# Designing a Minibinder for a Bacteroidales DNA Alkylation Repair Enzyme

The target is a DNA alkylation repair enzyme from Bacteroidales.

Target sequence: MEKVTDFRRLLSESLSRKIIDQIVTSVSRRPQEFIPLIQLTKDSEIKIAWRATWACEKLCKMYPEWFVPYYEQLIQELPDSPHDGIKRLRLSILYQLPVTGDFPVTLFDYCINHMLSPGESIAVQALCMKLAYKLCMQEQELLRELKVYLENAEPEYYSVGVRCTRKNILKRINSLHKKEK

Starting minibinder: MKKYEAKEIYKELLTTKKYKELKERGLGDRAGLPFDDSDFDSKEEAEEYVLSFIEEAEKELEEDEEEE

Folding the sequences together gives this model.
Amino acid sequence: MEKVTDFRRLLSESLSRKIIDQIVTSVSRRPQEFIPLIQLTKDSEIKIAWRATWACEKLCKMYPEWFVPYYEQLIQELPDSPHDGIKRLRLSILYQLPVTGDFPVTLFDYCINHMLSPGESIAVQALCMKLAYKLCMQEQELLRELKVYLENAEPEYYSVGVRCTRKNILKRINSLHKKEK
Amino acid sequence: MKKYEAKEIYKELLTTKKYKELKERGLGDRAGLPFDDSDFDSKEEAEEYVLSFIEEAEKELEEDEEEE
């Protein structure tokens, strides 16, 4: 209770990277502080939720195993992300996590539906595309399906970042196809 | 081939005068940009890729600072 209050106050009063790094360091030393931190990623005040999610994304690179129990929750929260930065960071966390259970159909469908959606930011579109590819590597039929979606896109309608991501992933798919033959 | 990694191009960009101030404000640690496992055959392609995401990252920094 008091630790959640302490983190919330720190995140509300500071806009600096130093505070994010301080929180990451504190939680690294005292793992029990992770729970109040991850609860703040859903705070009603967007800036607090955003900054808490930023700290969590940094922690996920260090301790991905802490986030595995939250995999399904992160998937379910993704469409209702209140801010582009939170959505991007949630996708980045999901990208870092292993697929250790049943194929995450809901996440894959989300990524397919958003990777070429002009209403999404270009970072979200690119992350969705990259995550879809990562998920498809486990399922050859889905990889072929992803290839068709990307090939049928008219690149002139998309940003440079999305076009570059599409081209890069198609190169990777084609490379895997050559090894299969 | 890992000739030109987006992550490394981004780090180099942050050392330039234009983006050095943004690095001090936390742009360099803004996570969730799609630079992991993104590598390219040409430096121009990698730079185009990285720069296309910088604009959105700058916008987020500006939004964060509006509370000040």

Every structure and change in binding described here is a computational prediction, unconfirmed by experiment.

## Phe40Gln and Glu56Gln

Problem: The binder's loop residue Phe40 rests against target Cys164. Its helical Glu56 lies against target Ser121 and Ile122 and hydrogen-bonds to the backbone of Ile122 and Ala123. What happens with glutamine at both positions?

Solution: The candidate ranks worse than the starting design. Gln40 still reaches Cys164, while Gln56 bonds to Ser121 and Ala123 but lets go of Ile122. A carboxylate may suit these backbone groups better than an amide, though either substitution could be responsible.

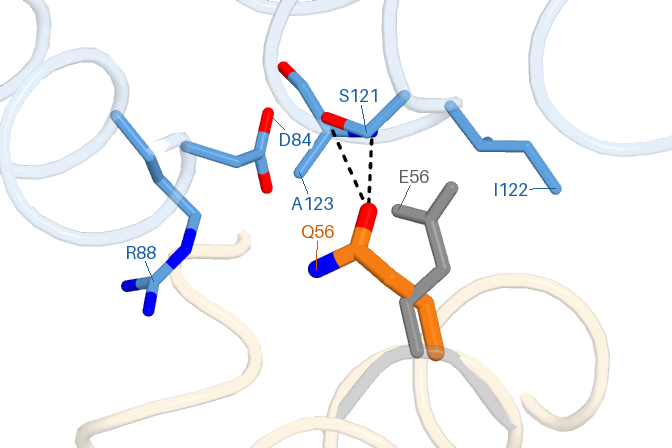
Glu56Gln near target Ser121, Ile122 and Ala123, with the old side chain gray, the new one orange and target residues blue. Each close-up shows one of several predicted models, with close polar atoms joined by dashes; the text goes by what most predictions agree on, which may be fewer bonds.

## Phe40Thr and Glu68Asp

Problem: Binder Phe40 meets target Cys164, and the terminal Glu68 meets target Leu15. How do the smaller threonine and aspartate fare?

Solution: Predicted binding is about the same, and the starting design remains the incumbent. Thr40 only grazes Cys164 and Asp68 has no lasting partner, suggesting that neither original contact matters much here.

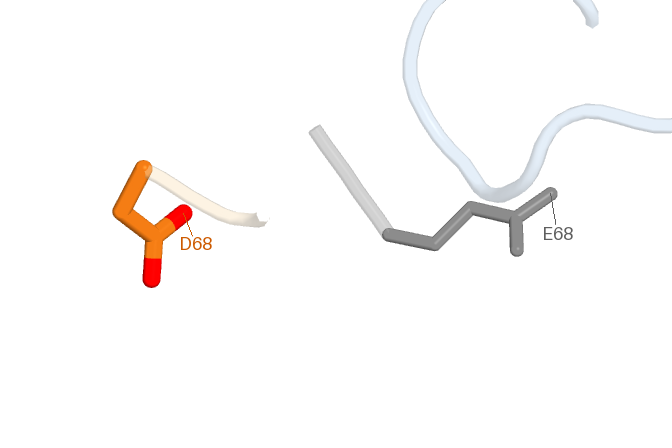
Glu68Asp, with the old binder overlaid on the new pose and no target residue near enough to draw.

## Asp39Leu and Glu56Asp

Problem: Binder loop residue Asp39 brushes target Asn168, while Glu56 engages target Ser121 through Ala123. What do leucine at 39 and a shorter acid at 56 do?

Solution: This pair comes out behind in the prediction. Leu39 stays marginal. Asp56 keeps the backbone bonds but loses Ser121, so reach may count as well as charge.

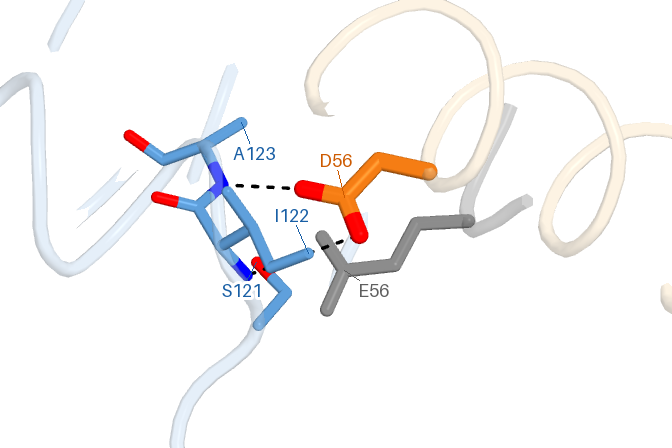
Glu56Asp beside target Ser121, Ile122 and Ala123.

## Ser52Trp

Problem: Ser52, in the binder's fourth helix, sits against target Val160 and hydrogen-bonds to the backbone of Gly161. What does tryptophan do here?

Solution: It is predicted to be very harmful. No reliable binding arrangement emerges, probably because the bulky indole cannot fit so close to the target's backbone.

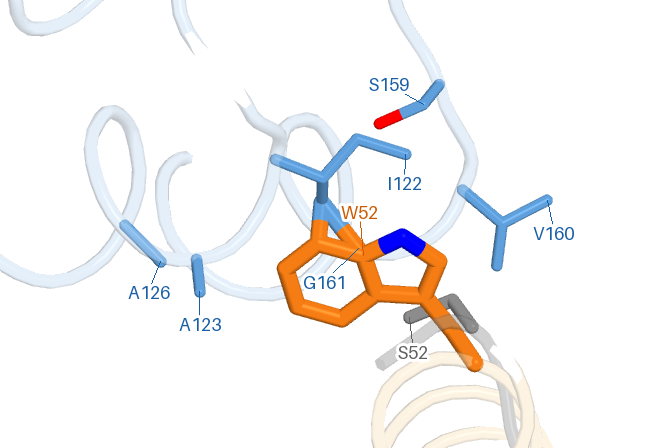
Ser52Trp with target Ile122, Ser159, Val160 and Gly161.

## Phe53Tyr and Glu60Asp

Problem: In the same helix, binder Phe53 nestles among target Ile122, Ala123, Ala126 and Gly161. Binder Glu60 touches target Trp50, bonds to the Gly85 backbone and forms a salt bridge with Arg88, close to the like-charged Asp84. How do an added hydroxyl and a shortened acid fare?

Solution: The candidate ranks far lower. Tyr53 loses Ala126, and Asp60 keeps the salt bridge but loses Gly85. The hydroxyl may fit poorly in this nonpolar patch, though the pairing leaves the cause open.

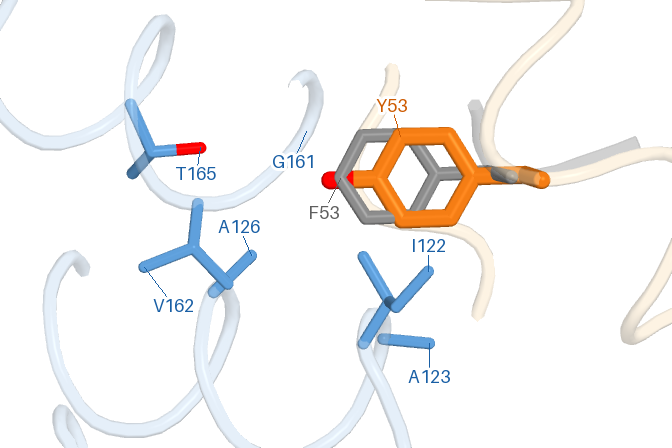
Phe53Tyr among target Ile122, Ala123, Ala126, Gly161 and Thr165.

## Gly32Ile and Glu60Ile

Problem: Gly32, in the binder's third helix, only skims target Arg88, the salt-bridge partner of binder Glu60. What if both become isoleucine?

Solution: The pair is predicted to be harmless, with no gain, and is not kept. Ile32 reaches target Arg88, Leu89 and Ser92, while Ile60 merely leans on Arg88. New nonpolar contact may offset the lost salt bridge, or neither may matter much.

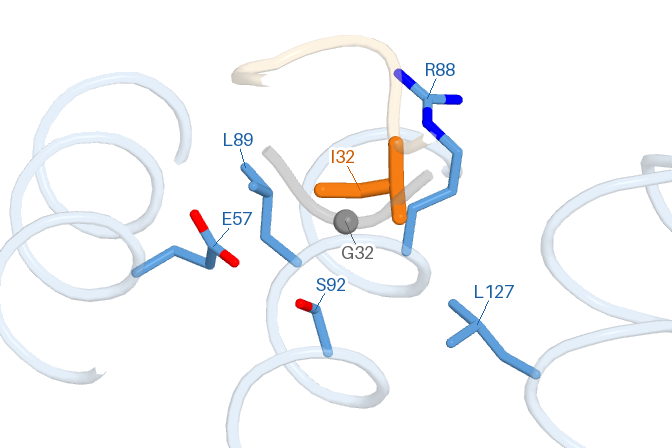
Gly32Ile near target Arg88, Leu89 and Ser92.

## Ser38Met and Ser52Asp

Problem: Binder loop residue Ser38 hardly reaches target Arg172, and Ser52 meets target Val160 and Gly161. What do methionine and aspartate bring?

Solution: Predicted binding is stronger, making this the new incumbent. Met38 lies along target Lys130 and Asn168. Asp52 adds contact with target Ile122 and hydrogen-bonds to Ser159 and the backbone of Val160 and Gly161. These residues begin a target helix, where exposed backbone NH groups typically welcome a carboxylate. That is a plausible explanation, but the two substitutions share the credit.

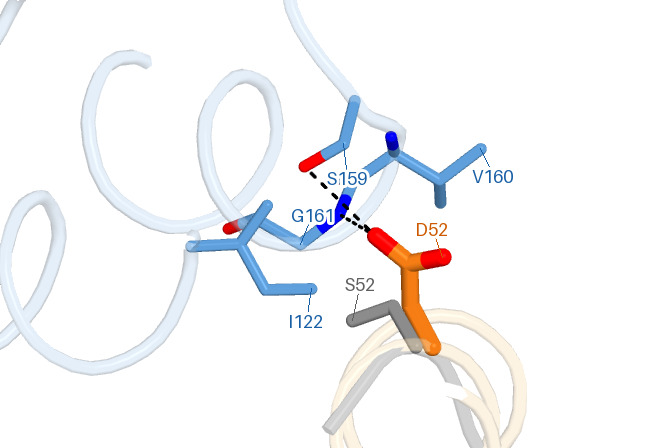
Ser52Asp with target Ile122, Ser159, Val160 and Gly161.

## Phe35Leu and Asp52Ile

Problem: Binder loop residue Phe35 grazes target Lys130, while Asp52 bonds to target Ser159 through Gly161. How do two aliphatic replacements compare?

Solution: They rank lower than the incumbent. Leu35 remains peripheral. Ile52 touches target Ile122, Val160 and Gly161 but cannot make aspartate's hydrogen bonds, which is the likelier cost.

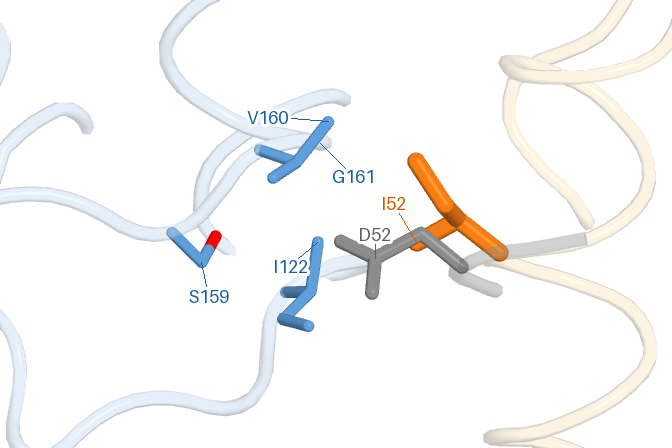
Asp52Ile beside target Ile122, Ser159, Val160 and Gly161.

## Asp52Leu and Glu56Phe

Problem: Binder Asp52 bonds to the target backbone at Val160 and Gly161, and Glu56 does so at Ile122 and Ala123. What happens when both turn hydrophobic?

Solution: Predicted binding is much weaker. Leu52 retains only Val160. Phe56 spreads over target Arg88 and Ser121 through Ala123, but neither side chain can hydrogen-bond. Covering backbone polar groups without giving them partners is probably costly.

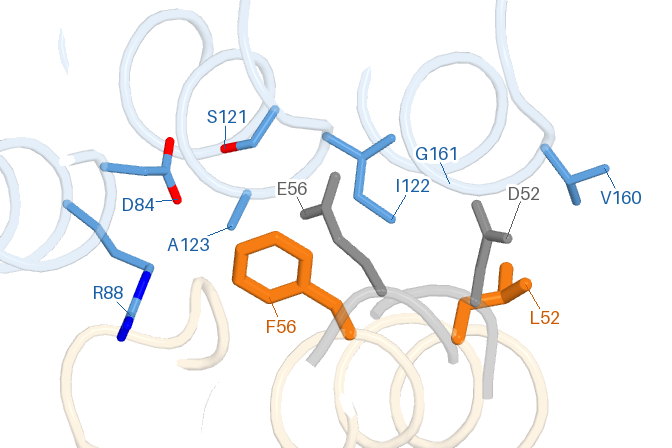
Asp52Leu and Glu56Phe with target Arg88, Ser121, Ile122, Ala123, Val160 and Gly161.

## Asp39Ile and Glu60Val

Problem: In the incumbent, binder Asp39 makes a backbone hydrogen bond to target Asn168, and Glu60 pairs with target Arg88. What do branched nonpolar residues do here?

Solution: The candidate comes out behind in the prediction, and the binder shifts on the target. Ile39 just brushes target Cys164, and Val60 moves against target Trp50. Since the earlier candidate with Ile60 held level without the salt bridge, that loss alone may not explain the drop.

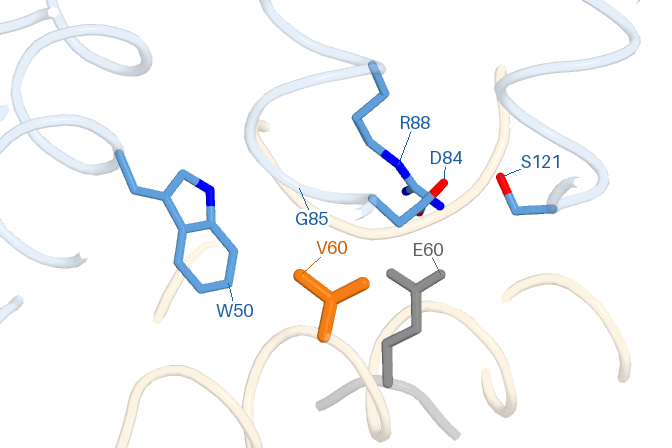
Glu60Val near target Trp50, Asp84 and Arg88.

## Pro34Phe and Phe40Pro

Problem: Binder Pro34 touches target Ala123 and bonds through its backbone to Lys130. In the same loop, Phe40 lightly contacts target Cys164 and Asn168. What if they trade places?

Solution: The swap ranks far worse and yields no trustworthy model of the complex. Proline restricts backbone geometry, so removing one and adding another could reshape the loop.

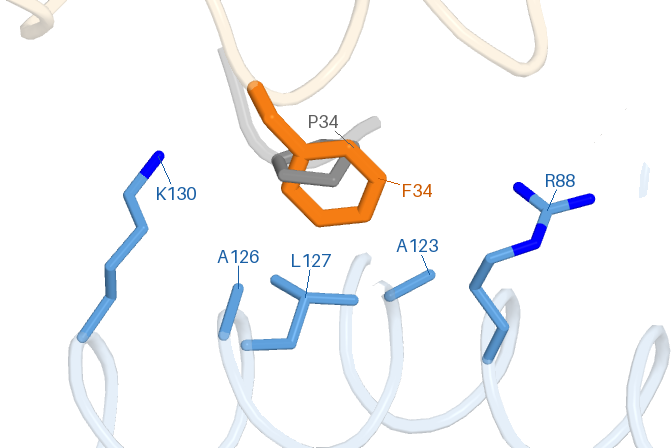
Pro34Phe with target Ala123, Ala126, Leu127 and Lys130.

## Lys23Asn

Problem: Lys23, in the binder's second helix, sits near the similarly charged target Arg17. How does neutral asparagine fare?

Solution: It is predicted to be helpful and joins the incumbent. Asn23 bonds to Arg17 through its backbone, and relief of charge repulsion probably explains the gain. Elsewhere, binder Glu45 picks up a salt bridge with target Lys167.

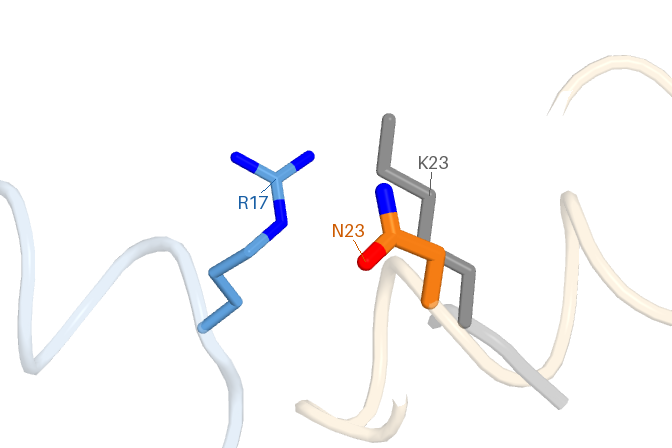
Lys23Asn next to target Arg17.

## Glu66Lys and Glu67Leu

Problem: Binder Glu66 and Glu67, at the end of the fourth helix, have no persistent contact with the target. What follows from making them lysine and leucine?

Solution: The candidate ranks higher and becomes the incumbent. Neither new residue engages the target. Binder Phe40 settles against target Asn168 and the Glu45 salt bridge disappears, but the contacts do not explain the improvement.

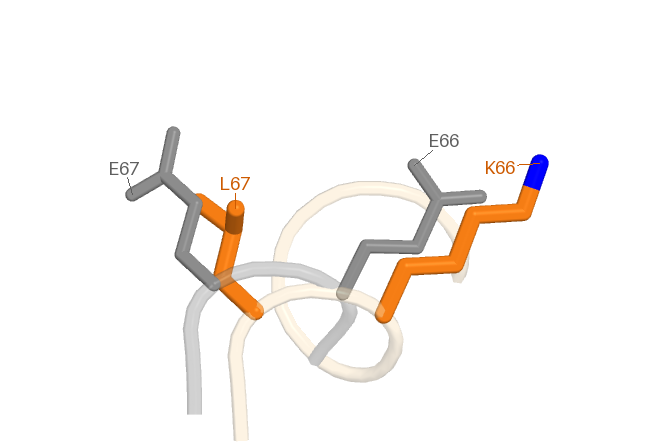
Glu66Lys and Glu67Leu, with no target residue near enough to draw.

## Phe53Tyr

Problem: Binder Phe53 still sits among target Ile122, Ala123, Ala126 and Gly161. What does tyrosine do on its own?

Solution: It comes out far behind in the prediction. Tyr53 keeps those neighbors and even hydrogen-bonds to target Thr165 and the Gly161 backbone. The contacts give no clear reason for the loss, though burying a hydroxyl in a snug site may cost more than its bonds repay.

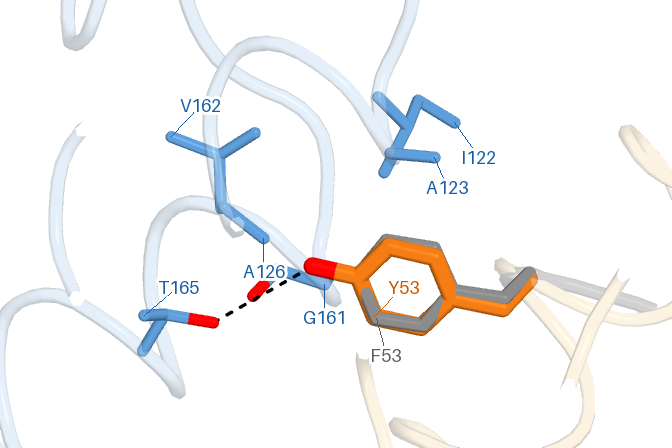
Phe53Tyr with target Ile122, Ala123, Ala126, Gly161 and Thr165.

## Arg30Ile and Asp52Asn

Problem: Arg30, in the binder's third helix, touches target Trp50 near the positive Arg88. Binder Asp52 bonds to target Ser159, Val160 and Gly161. What if both lose their charge?

Solution: Predicted binding is weaker. Ile30 contacts target Trp50 and Trp54, while Asn52 keeps the bonds to Ser159 and Gly161 but drops the one to Val160. This fits a preference for a carboxylate at 52, although Ile30 may contribute.

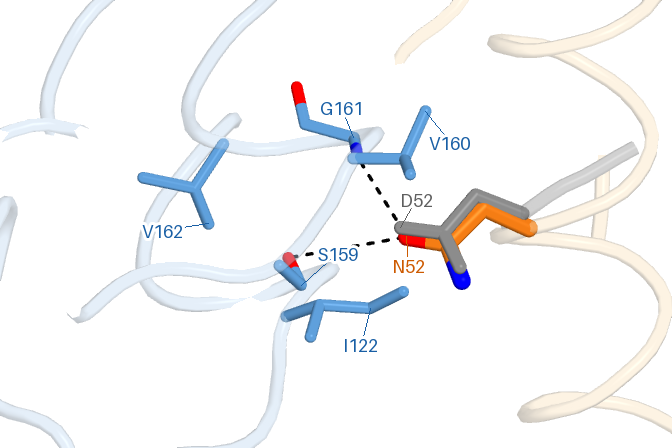
Asp52Asn beside target Ile122, Ser159, Val160 and Gly161.

## Asp29Leu and Glu68Tyr

Problem: Binder Asp29, in the third helix, hydrogen-bonds to target Trp54 and pairs with Lys58, near the acidic Asp21. Binder Glu68 now touches target Ser14 and Leu15 and pairs with Arg51. How do leucine and tyrosine compare?

Solution: They rank worse. Leu29 lies against target Arg17 and Trp54. Tyr68 extends to target Ser12 and Lys47 and hydrogen-bonds to Arg51 and the Ser14 backbone. Both salt bridges are gone, and the broader contact apparently fails to compensate.

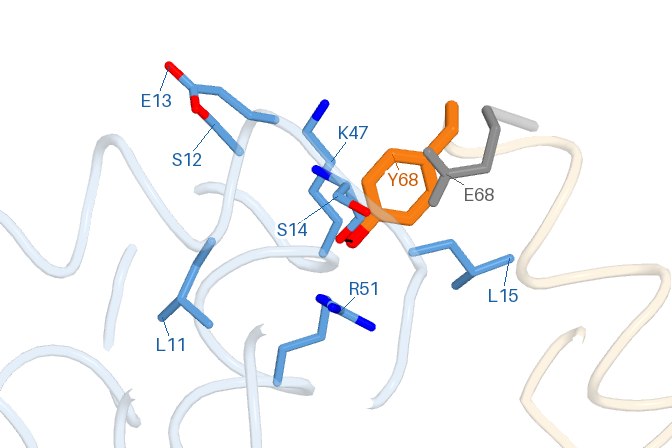
Glu68Tyr near target Ser12, Ser14, Leu15, Lys47 and Arg51.

## Phe53Tyr and Glu60Asp on the current incumbent

Problem: Binder Phe53 occupies the patch around target Ile122 and Gly161, and Glu60 pairs with target Arg88. How does this pair of substitutions behave in the updated binder?

Solution: It ranks lower, so the incumbent stays. Tyr53 again bonds to target Gly161 and Thr165, and Asp60 keeps the salt bridge. The drop is smaller than with tyrosine alone, pointing to Tyr53 as the liability. The contacts leave it unclear why Asp60 would soften the loss.

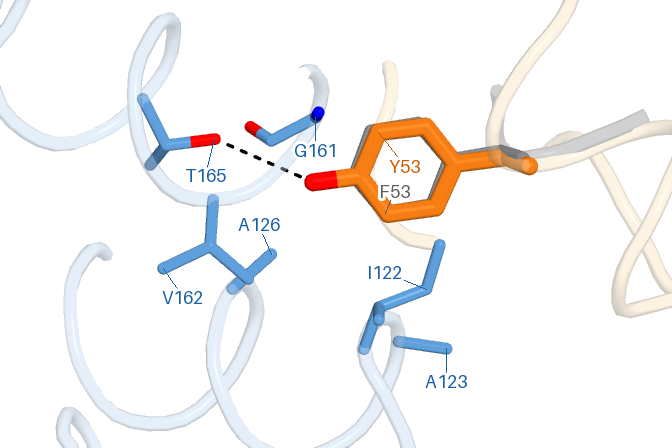
Phe53Tyr surrounded by target Ile122, Ala123, Ala126, Gly161 and Thr165.

## The final design

The best design carries Lys23Asn, Ser38Met, Ser52Asp, Glu66Lys and Glu67Leu. It ranks far better than the start, and its interface is predicted with confidence.

Final sequence: MKKYEAKEIYKELLTTKKYKELNERGLGDRAGLPFDDMDFDSKEEAEEYVLDFIEEAEKELEEDEKLE

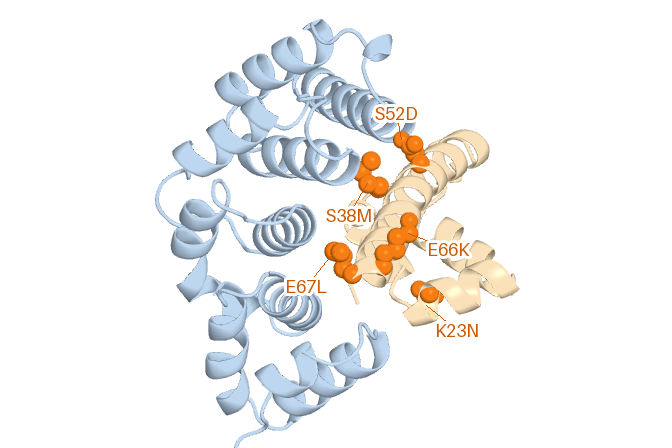
The final complex, with the target pale blue, the binder pale orange and the substituted side chains as orange spheres.

## What this target wants

The predictions favor a binder helix with aspartate at 52, phenylalanine at 53 and glutamate at 56. The acids meet the target backbone at Val160 and Gly161 and at Ile122 and Ala123, while the ring fills the nonpolar patch between them. The clearest things to avoid are tryptophan at 52 and tyrosine at 53. Candidates that replace either acid also rank lower, though always alongside a second substitution.

In the binder's loop, the predictions favor retaining Pro34, keeping proline out of position 40, and laying Met38 along target Lys130 and Asn168. Near target Arg17, they prefer neutral asparagine to lysine at binder position 23.

Binder Asp29, Glu60 and Glu68 pair with target Lys58, Arg88 and Arg51, although the last two acids can be changed in some combinations without predicted loss. Lys66 and Leu67 are favored together for reasons the interface does not reveal. Throughout, extra contact alone is a poor guide: the predictions lean toward side chains that match the size and polarity of their site.